A tyrosine on a loop of the target, a universal stress protein from Arthrobacter, sits at the heart of this binding site, where the starting nanobody meets it with both backbone and side chains.

Target sequence: MNNDDGARRPLVLVGVDGSPHAHHALREARRFAGLLGCDIEVLTAWQYPLMVEPTAAYQWNPADDARELLQASVRDVFGSEEPTGVARTIQQGQAAHLLIEASRHAELLVVGCRGHGGFAGLLLGSVSSAVAAHAHCSVLITHIEHVS

Starting nanobody: QVQLVESGGGSVQAGGSLRLSCAASGSTDDLRFLGWFRQAPGKEREGVAALNRIIGKTYYADSVKGRFTVSLDNAKNTVYLQMNSLKPEDTALYYCAASRNKGGFPGAPGTYEYWGQGTQVTVSA

Predicted starting complex, target first:
Amino acid sequence: MNNDDGARRPLVLVGVDGSPHAHHALREARRFAGLLGCDIEVLTAWQYPLMVEPTAAYQWNPADDARELLQASVRDVFGSEEPTGVARTIQQGQAAHLLIEASRHAELLVVGCRGHGGFAGLLLGSVSSAVAAHAHCSVLITHIEHVS
Amino acid sequence: QVQLVESGGGSVQAGGSLRLSCAASGSTDDLRFLGWFRQAPGKEREGVAALNRIIGKTYYADSVKGRFTVSLDNAKNTVYLQMNSLKPEDTALYYCAASRNKGGFPGAPGTYEYWGQGTQVTVSA
């Protein structure tokens, strides 16, 4: 008997850009989704470069690179078998904006603290700062190893 | 801060092979692209080959496809350019370059923040 028709699955949303911070965030999203009984949505943002340069020598599509990056990140964290309950999303746009909008449908948004180290210590990156201020759900900001 | 040091350049006859090396040091953990560029006398600097360090994908200029191979040794933080079937038109100063996280086309010099000093490759007929 089906006694829960149409119920929405709760989601943990995580942004992935291929950095070590983002891979750690994805591992934490896996852990918390398991604890909370949530599915996971992994989102990778991409954009065409705004600057125009001579490019005829190479064939390149940033959307394809984003797709490959997302697939590699999922394989790294979940292993080679296709995981259940993991949705993969690539979208054109600015990462912070896309994550903030997607947070309207998530129970928890997980992001790494930054893409590179700060000169004055453990400063938040631009994406994590923006989602902390503007997300429409709770935000978990993760740190690699011990935070001093 | 990233420092790049090229080596392996030299003179070779047409049809020969050379292997260029580029040792990267400094804050290299989040480098996204590693690329090889070349500049022949009287020409603009052009992209030759590049590697996306995050996904392992490689990209090649049409003029070198099938002849050149870019690879990375993560343990040594060293990127290589294996150049086979060399032609006189491959004669140029070859540069190693690295990009952290700006986006941009991997074949465009403007994508790259860090550059080596260059190593000369000369291919005689």

Numbering is sequential along each chain, with no antibody scheme. Nothing here is measured in a lab: every structure is computed, and every effect is judged from how a prediction rates the interface.

The target presents that tyrosine, Tyr58, alongside Trp60 and a helix bearing Asp65, Glu68 and Leu69. Each step makes one substitution in the parent sequence, the best design up to that point.

## Step 1: A50M

The binder's Ala50, in CDR2, rests against the target's Tyr58. What does methionine do here?

Result: Predicted affinity is lower, and the parent sequence stays. The variant cannot be placed reliably, perhaps because the longer side chain crowds Tyr58.

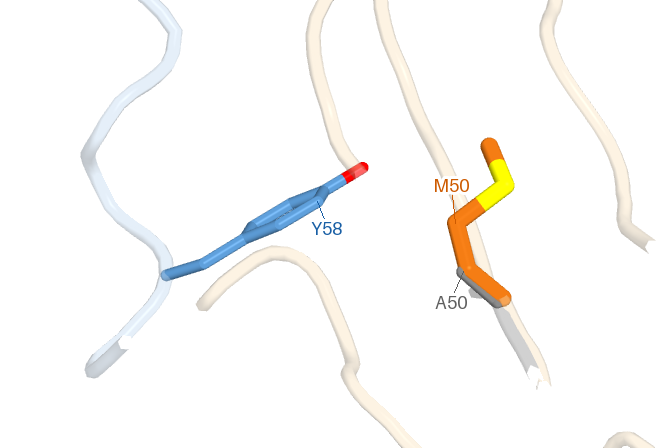
A50M near the target's Tyr58, with the old side chain gray, the new one orange and target residues blue. Here and below, any dashes link polar atoms that lie close in one sampled model; the description keeps to bonds found in a majority of the models.

## Step 2: F33K

The binder's Phe33, in CDR1, makes no consistent target contact. How does lysine compare?

Result: The substitution is predicted to be harmful and is dropped. No dependable binding arrangement emerges. Contacts do not explain this, though the ring may support the binder's own loops.

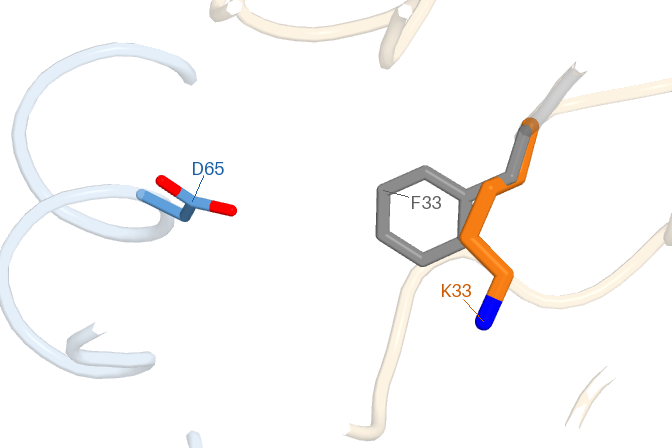
F33K, laid onto the earlier design's pose, near the target's Asp65.

## Step 3: F105L

In CDR3, the binder's Phe105 lies against the target's Tyr58 and Trp60. What happens with leucine?

Result: Predicted affinity falls, so phenylalanine stays. The complex becomes uncertain, suggesting that these aromatic partners need a broad, flat ring more than hydrophobicity alone.

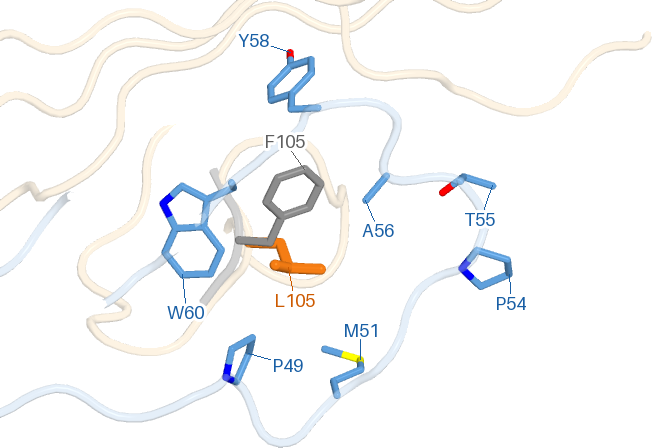
F105L among target residues including Met51, Tyr58 and Trp60.

## Step 4: G103D

The binder's Gly103, in CDR3, has no lasting target contact. What does aspartate bring?

Result: Predicted affinity is higher, and the variant becomes the parent sequence. Asp103 only grazes the target's Pro49, but the binder's Lys102 now packs against the target's Asp17. Replacing flexible glycine may settle the loop and position that lysine.

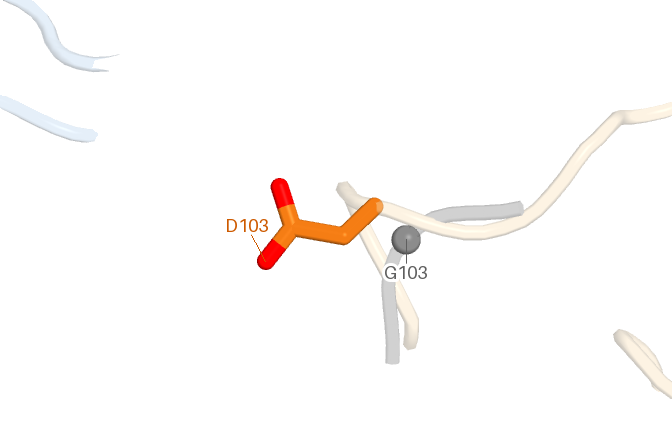
G103D, with no target residue close enough to be drawn.

## Step 5: P106D

The binder's Pro106, in CDR3, nestles against the target's Tyr58 and Trp60. How does aspartate fare here?

Result: It is predicted to be very harmful and is discarded. The binder's placement is unresolved. Proline probably supplies both loop rigidity and a nonpolar face for the rings, and aspartate offers neither.

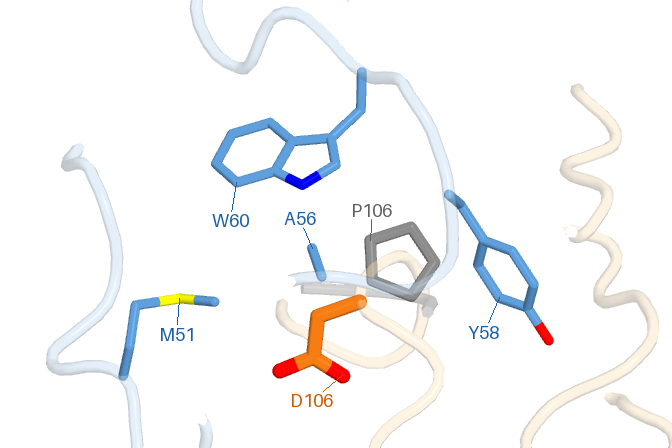
P106D near the target's Met51, Ala56, Tyr58 and Trp60.

## Step 6: E113D

The binder's Glu113, in CDR3, does not regularly meet the target. What follows from shortening it to aspartate?

Result: Predicted affinity is essentially unchanged, and the parent sequence is retained. Asp113 also lacks a regular contact and keeps the charge, so the interface probably feels little difference.

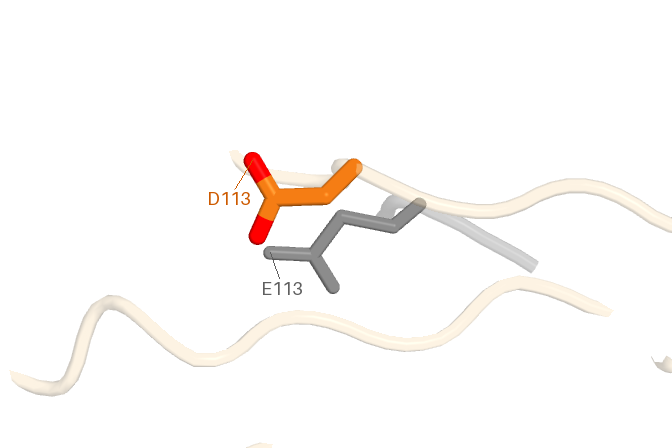
E113D, with no target residue within drawing range.

## Step 7: D103E

The binder's Asp103 brushes the target's Pro49. What does the longer glutamate do?

Result: Predicted affinity is lower, so Asp103 remains. Glu103 skims the target's Gln47, Pro49 and Trp60 without gripping them. Charge alone seems insufficient, and the shorter acid may shape the loop better.

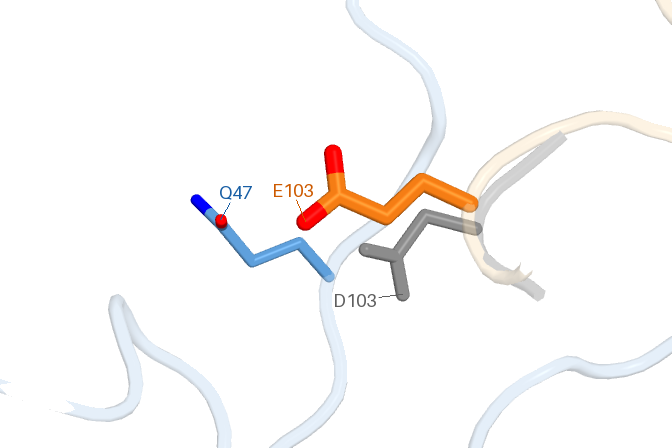
D103E beside the target's Gln47.

## Step 8: Y59W

The binder's Tyr59, in CDR2, packs against the target's Tyr58, Trp60 and Asp65 and hydrogen-bonds to Asp65. How does tryptophan compare?

Result: Predicted affinity is far lower, and tyrosine is kept. No convincing complex forms in the prediction. The bulkier ring lacks the hydroxyl and probably cannot combine the same packing and hydrogen bond.

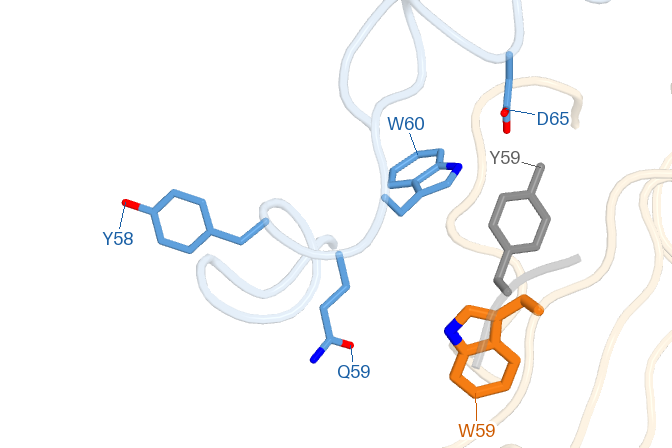
Y59W with the target's Tyr58, Gln59, Trp60 and Asp65.

## Step 9: G107A

The binder's Gly107, in CDR3, lightly touches the target's Tyr58. What does an added methyl group change?

Result: Alanine is predicted to be harmful and is not adopted. It packs against Tyr58, but the binder's Val48 loses its backbone hydrogen bond to that residue, and Phe105 loses its packing there. The methyl likely displaces Tyr58 from better partners.

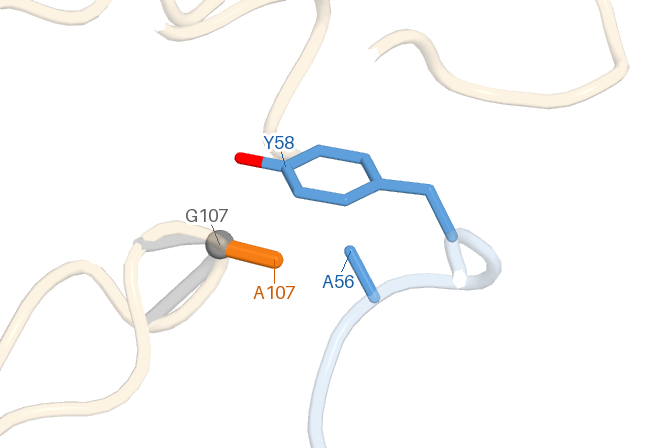
G107A near the target's Ala56 and Tyr58.

## Step 10: I55G

The binder's Ile55, in CDR2, leans on the target's helix at Asp65, Glu68 and Leu69. What happens with glycine?

Result: Predicted affinity drops sharply, so Ile55 stays. The binding position is left in doubt. Removing the side chain presumably uncovers the helix and loosens CDR2.

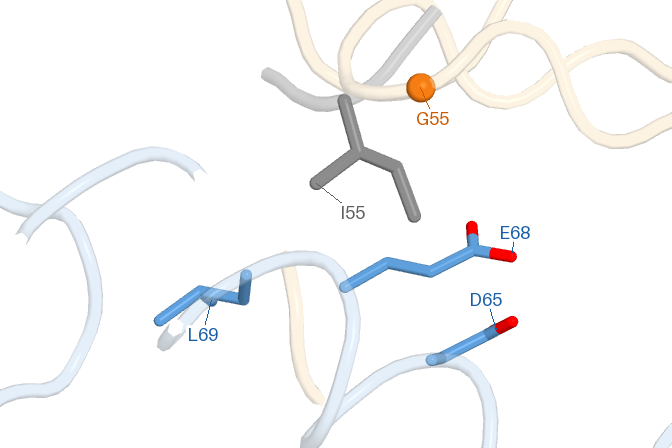
I55G facing the target's Asp65, Glu68 and Leu69.

## Step 11: F33Y

The binder's Phe33 still has no consistent target partner. What does tyrosine's hydroxyl do?

Result: The substitution is predicted to be helpful and joins the parent sequence. Tyr33 makes glancing contact with the target's Trp60 and Asp65. Unlike lysine, it preserves the ring, and its polar tip may suit the nearby acid, although no hydrogen bond is evident.

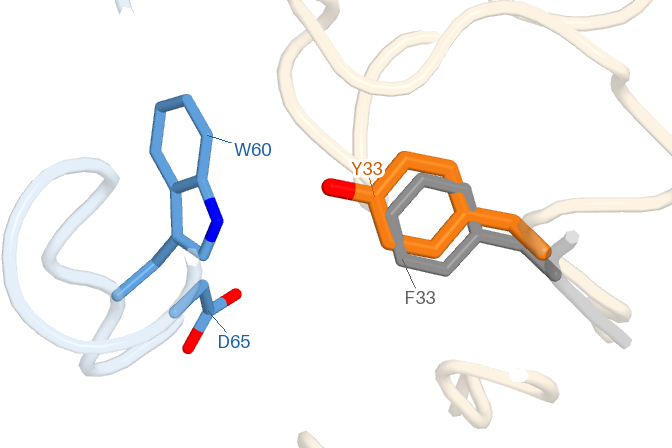
F33Y near the target's Trp60 and Asp65.

## Step 12: Y59R

The binder's Tyr59 packs against the target's Tyr58 and Trp60 and hydrogen-bonds to Asp65. How does positively charged arginine fare?

Result: It is predicted to be severely harmful and is rejected. The variant has no trustworthy placement. Any attraction to Asp65 apparently cannot replace a rigid ring fitted against the aromatic pair.

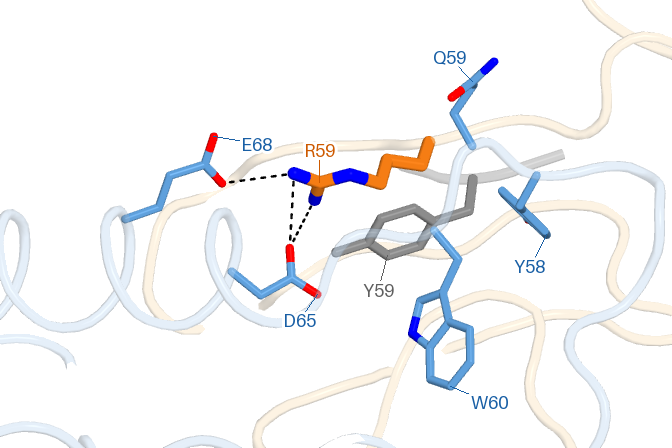
Y59R among target residues including Tyr58, Trp60, Asp65 and Glu68.

## Step 13: Y33N

The binder's Tyr33 just reaches the target's Trp60 and Asp65. What about asparagine, smaller but also polar?

Result: Predicted affinity is lower, and Tyr33 remains. Asn33 holds no regular target contact. Together with the lysine result, this suggests that polarity helps here only when carried on a ring.

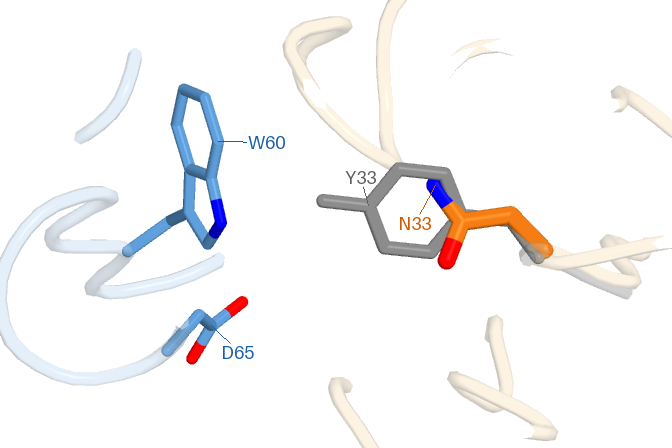
Y33N with the target's Trp60 and Asp65.

## Step 14: Y59A

The binder's Tyr59 still links the target's Tyr58, Trp60 and Asp65. What follows from trimming it to alanine?

Result: Predicted affinity is much lower, leaving the parent sequence in place. The complex is again poorly defined. With tryptophan and arginine also faring badly, the position seems to need tyrosine's particular shape and hydroxyl.

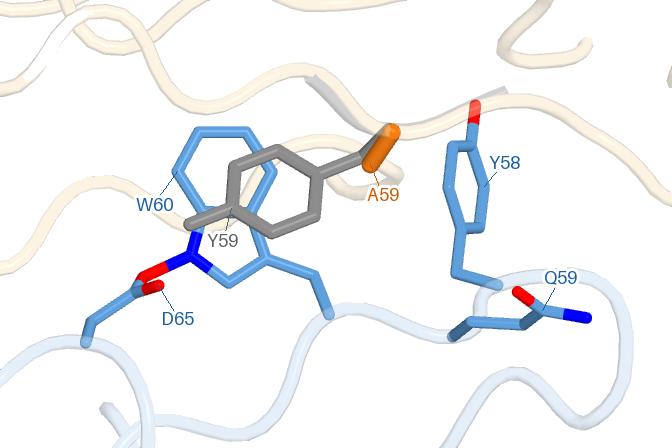
Y59A near the target's Tyr58, Gln59, Trp60 and Asp65.

## Step 15: I54M

The binder's Ile54, in CDR2, sits against the target's Leu69. How does methionine compare?

Result: The substitution is predicted to be harmless but no improvement, so isoleucine stays. Met54 packs against the target's Gly18 instead, apparently trading one nonpolar contact for a comparable one.

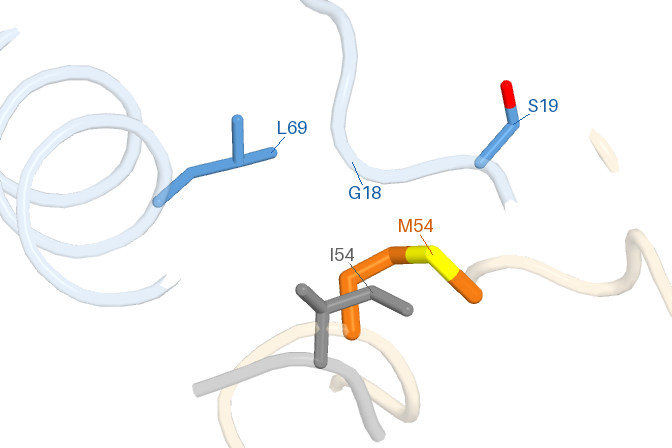
I54M near the target's Gly18, Ser19 and Leu69.

## Step 16: R32F

The binder's Arg32, in CDR1, hydrogen-bonds to the backbone of the target's Asp17. What does phenylalanine do in its place?

Result: Predicted affinity is higher, and Phe32 enters the parent sequence. It packs against the target's Leu69 and His116, while the binder's Asp30 gains a backbone hydrogen bond to His116. These contacts seem to outweigh arginine's lost bond.

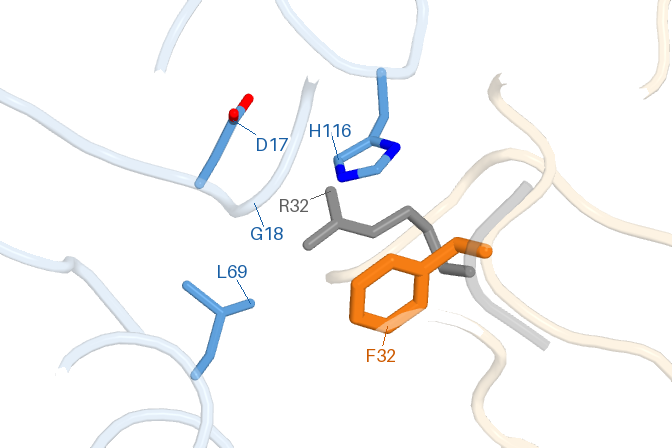
R32F among the target's Asp17, Gly18, Leu69 and His116.

## Step 17: F32E

The binder's Phe32 rests on the target's Leu69 and His116. What happens with glutamate?

Result: Predicted affinity is far lower, so Phe32 is kept. Glu32 hydrogen-bonds to His116 but gives up the packing, and its charge may be repelled by the target's Asp17. As with arginine, a hydrogen bond appears to be worth less than the ring.

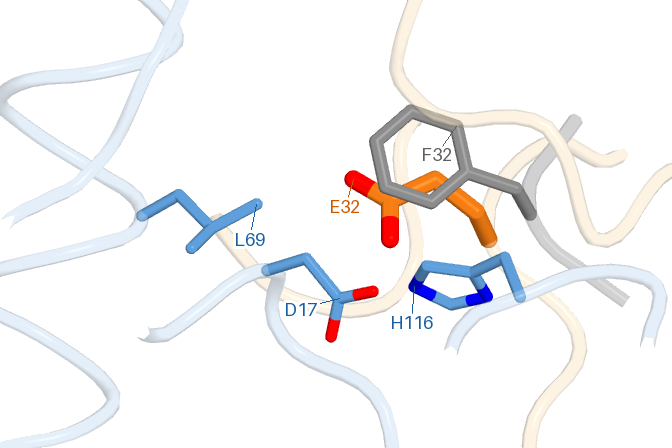
F32E near the target's Asp17, Leu69 and His116.

## What this target wants

The best design comes from step 16 and carries R32F, F33Y and G103D. Its predicted affinity is far higher than the starting nanobody's, though the modelled interface is only moderately confident.

Final sequence: QVQLVESGGGSVQAGGSLRLSCAASGSTDDLFYLGWFRQAPGKEREGVAALNRIIGKTYYADSVKGRFTVSLDNAKNTVYLQMNSLKPEDTALYYCAASRNKDGFPGAPGTYEYWGQGTQVTVSA

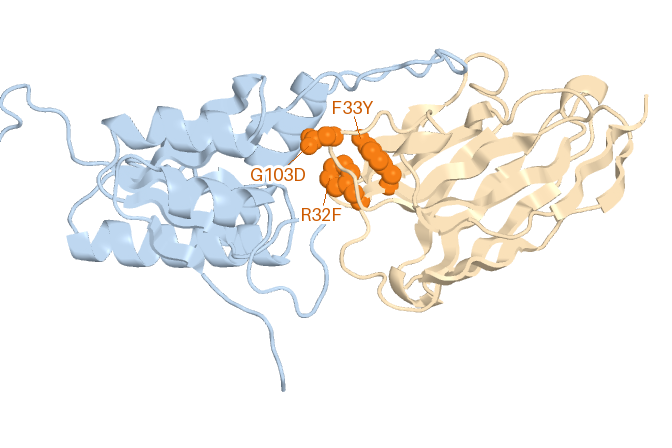
The final complex, with the target pale blue, the binder pale orange and side chains that differ from the start as orange spheres.

The predictions favor rings around the target's Tyr58 and Trp60: the binder's Phe105, Pro106 and Tyr59, the last also hydrogen-bonding to the target's Asp65. They favor small residues at binder positions 50 and 107, probably to leave room for Tyr58 and its backbone hydrogen bonds with the framework's Val48 and Ala49.

Along the target's helix, they favor the nonpolar bulk of the binder's Ile55, with isoleucine or methionine at 54. The binder's Lys57 forms salt bridges to Asp65 and Glu68, but its importance is untested. Phenylalanine is preferred at binder position 32, against the target's Leu69 and His116. Tyrosine at 33 and aspartate at 103 are also favored, though neither holds a firm target contact in the final model.

The predictions argue against replacing Tyr59, shrinking Ile55 or Phe105, enlarging Ala50 or Gly107, removing the ring at 33, and placing an acid at 32 or 106.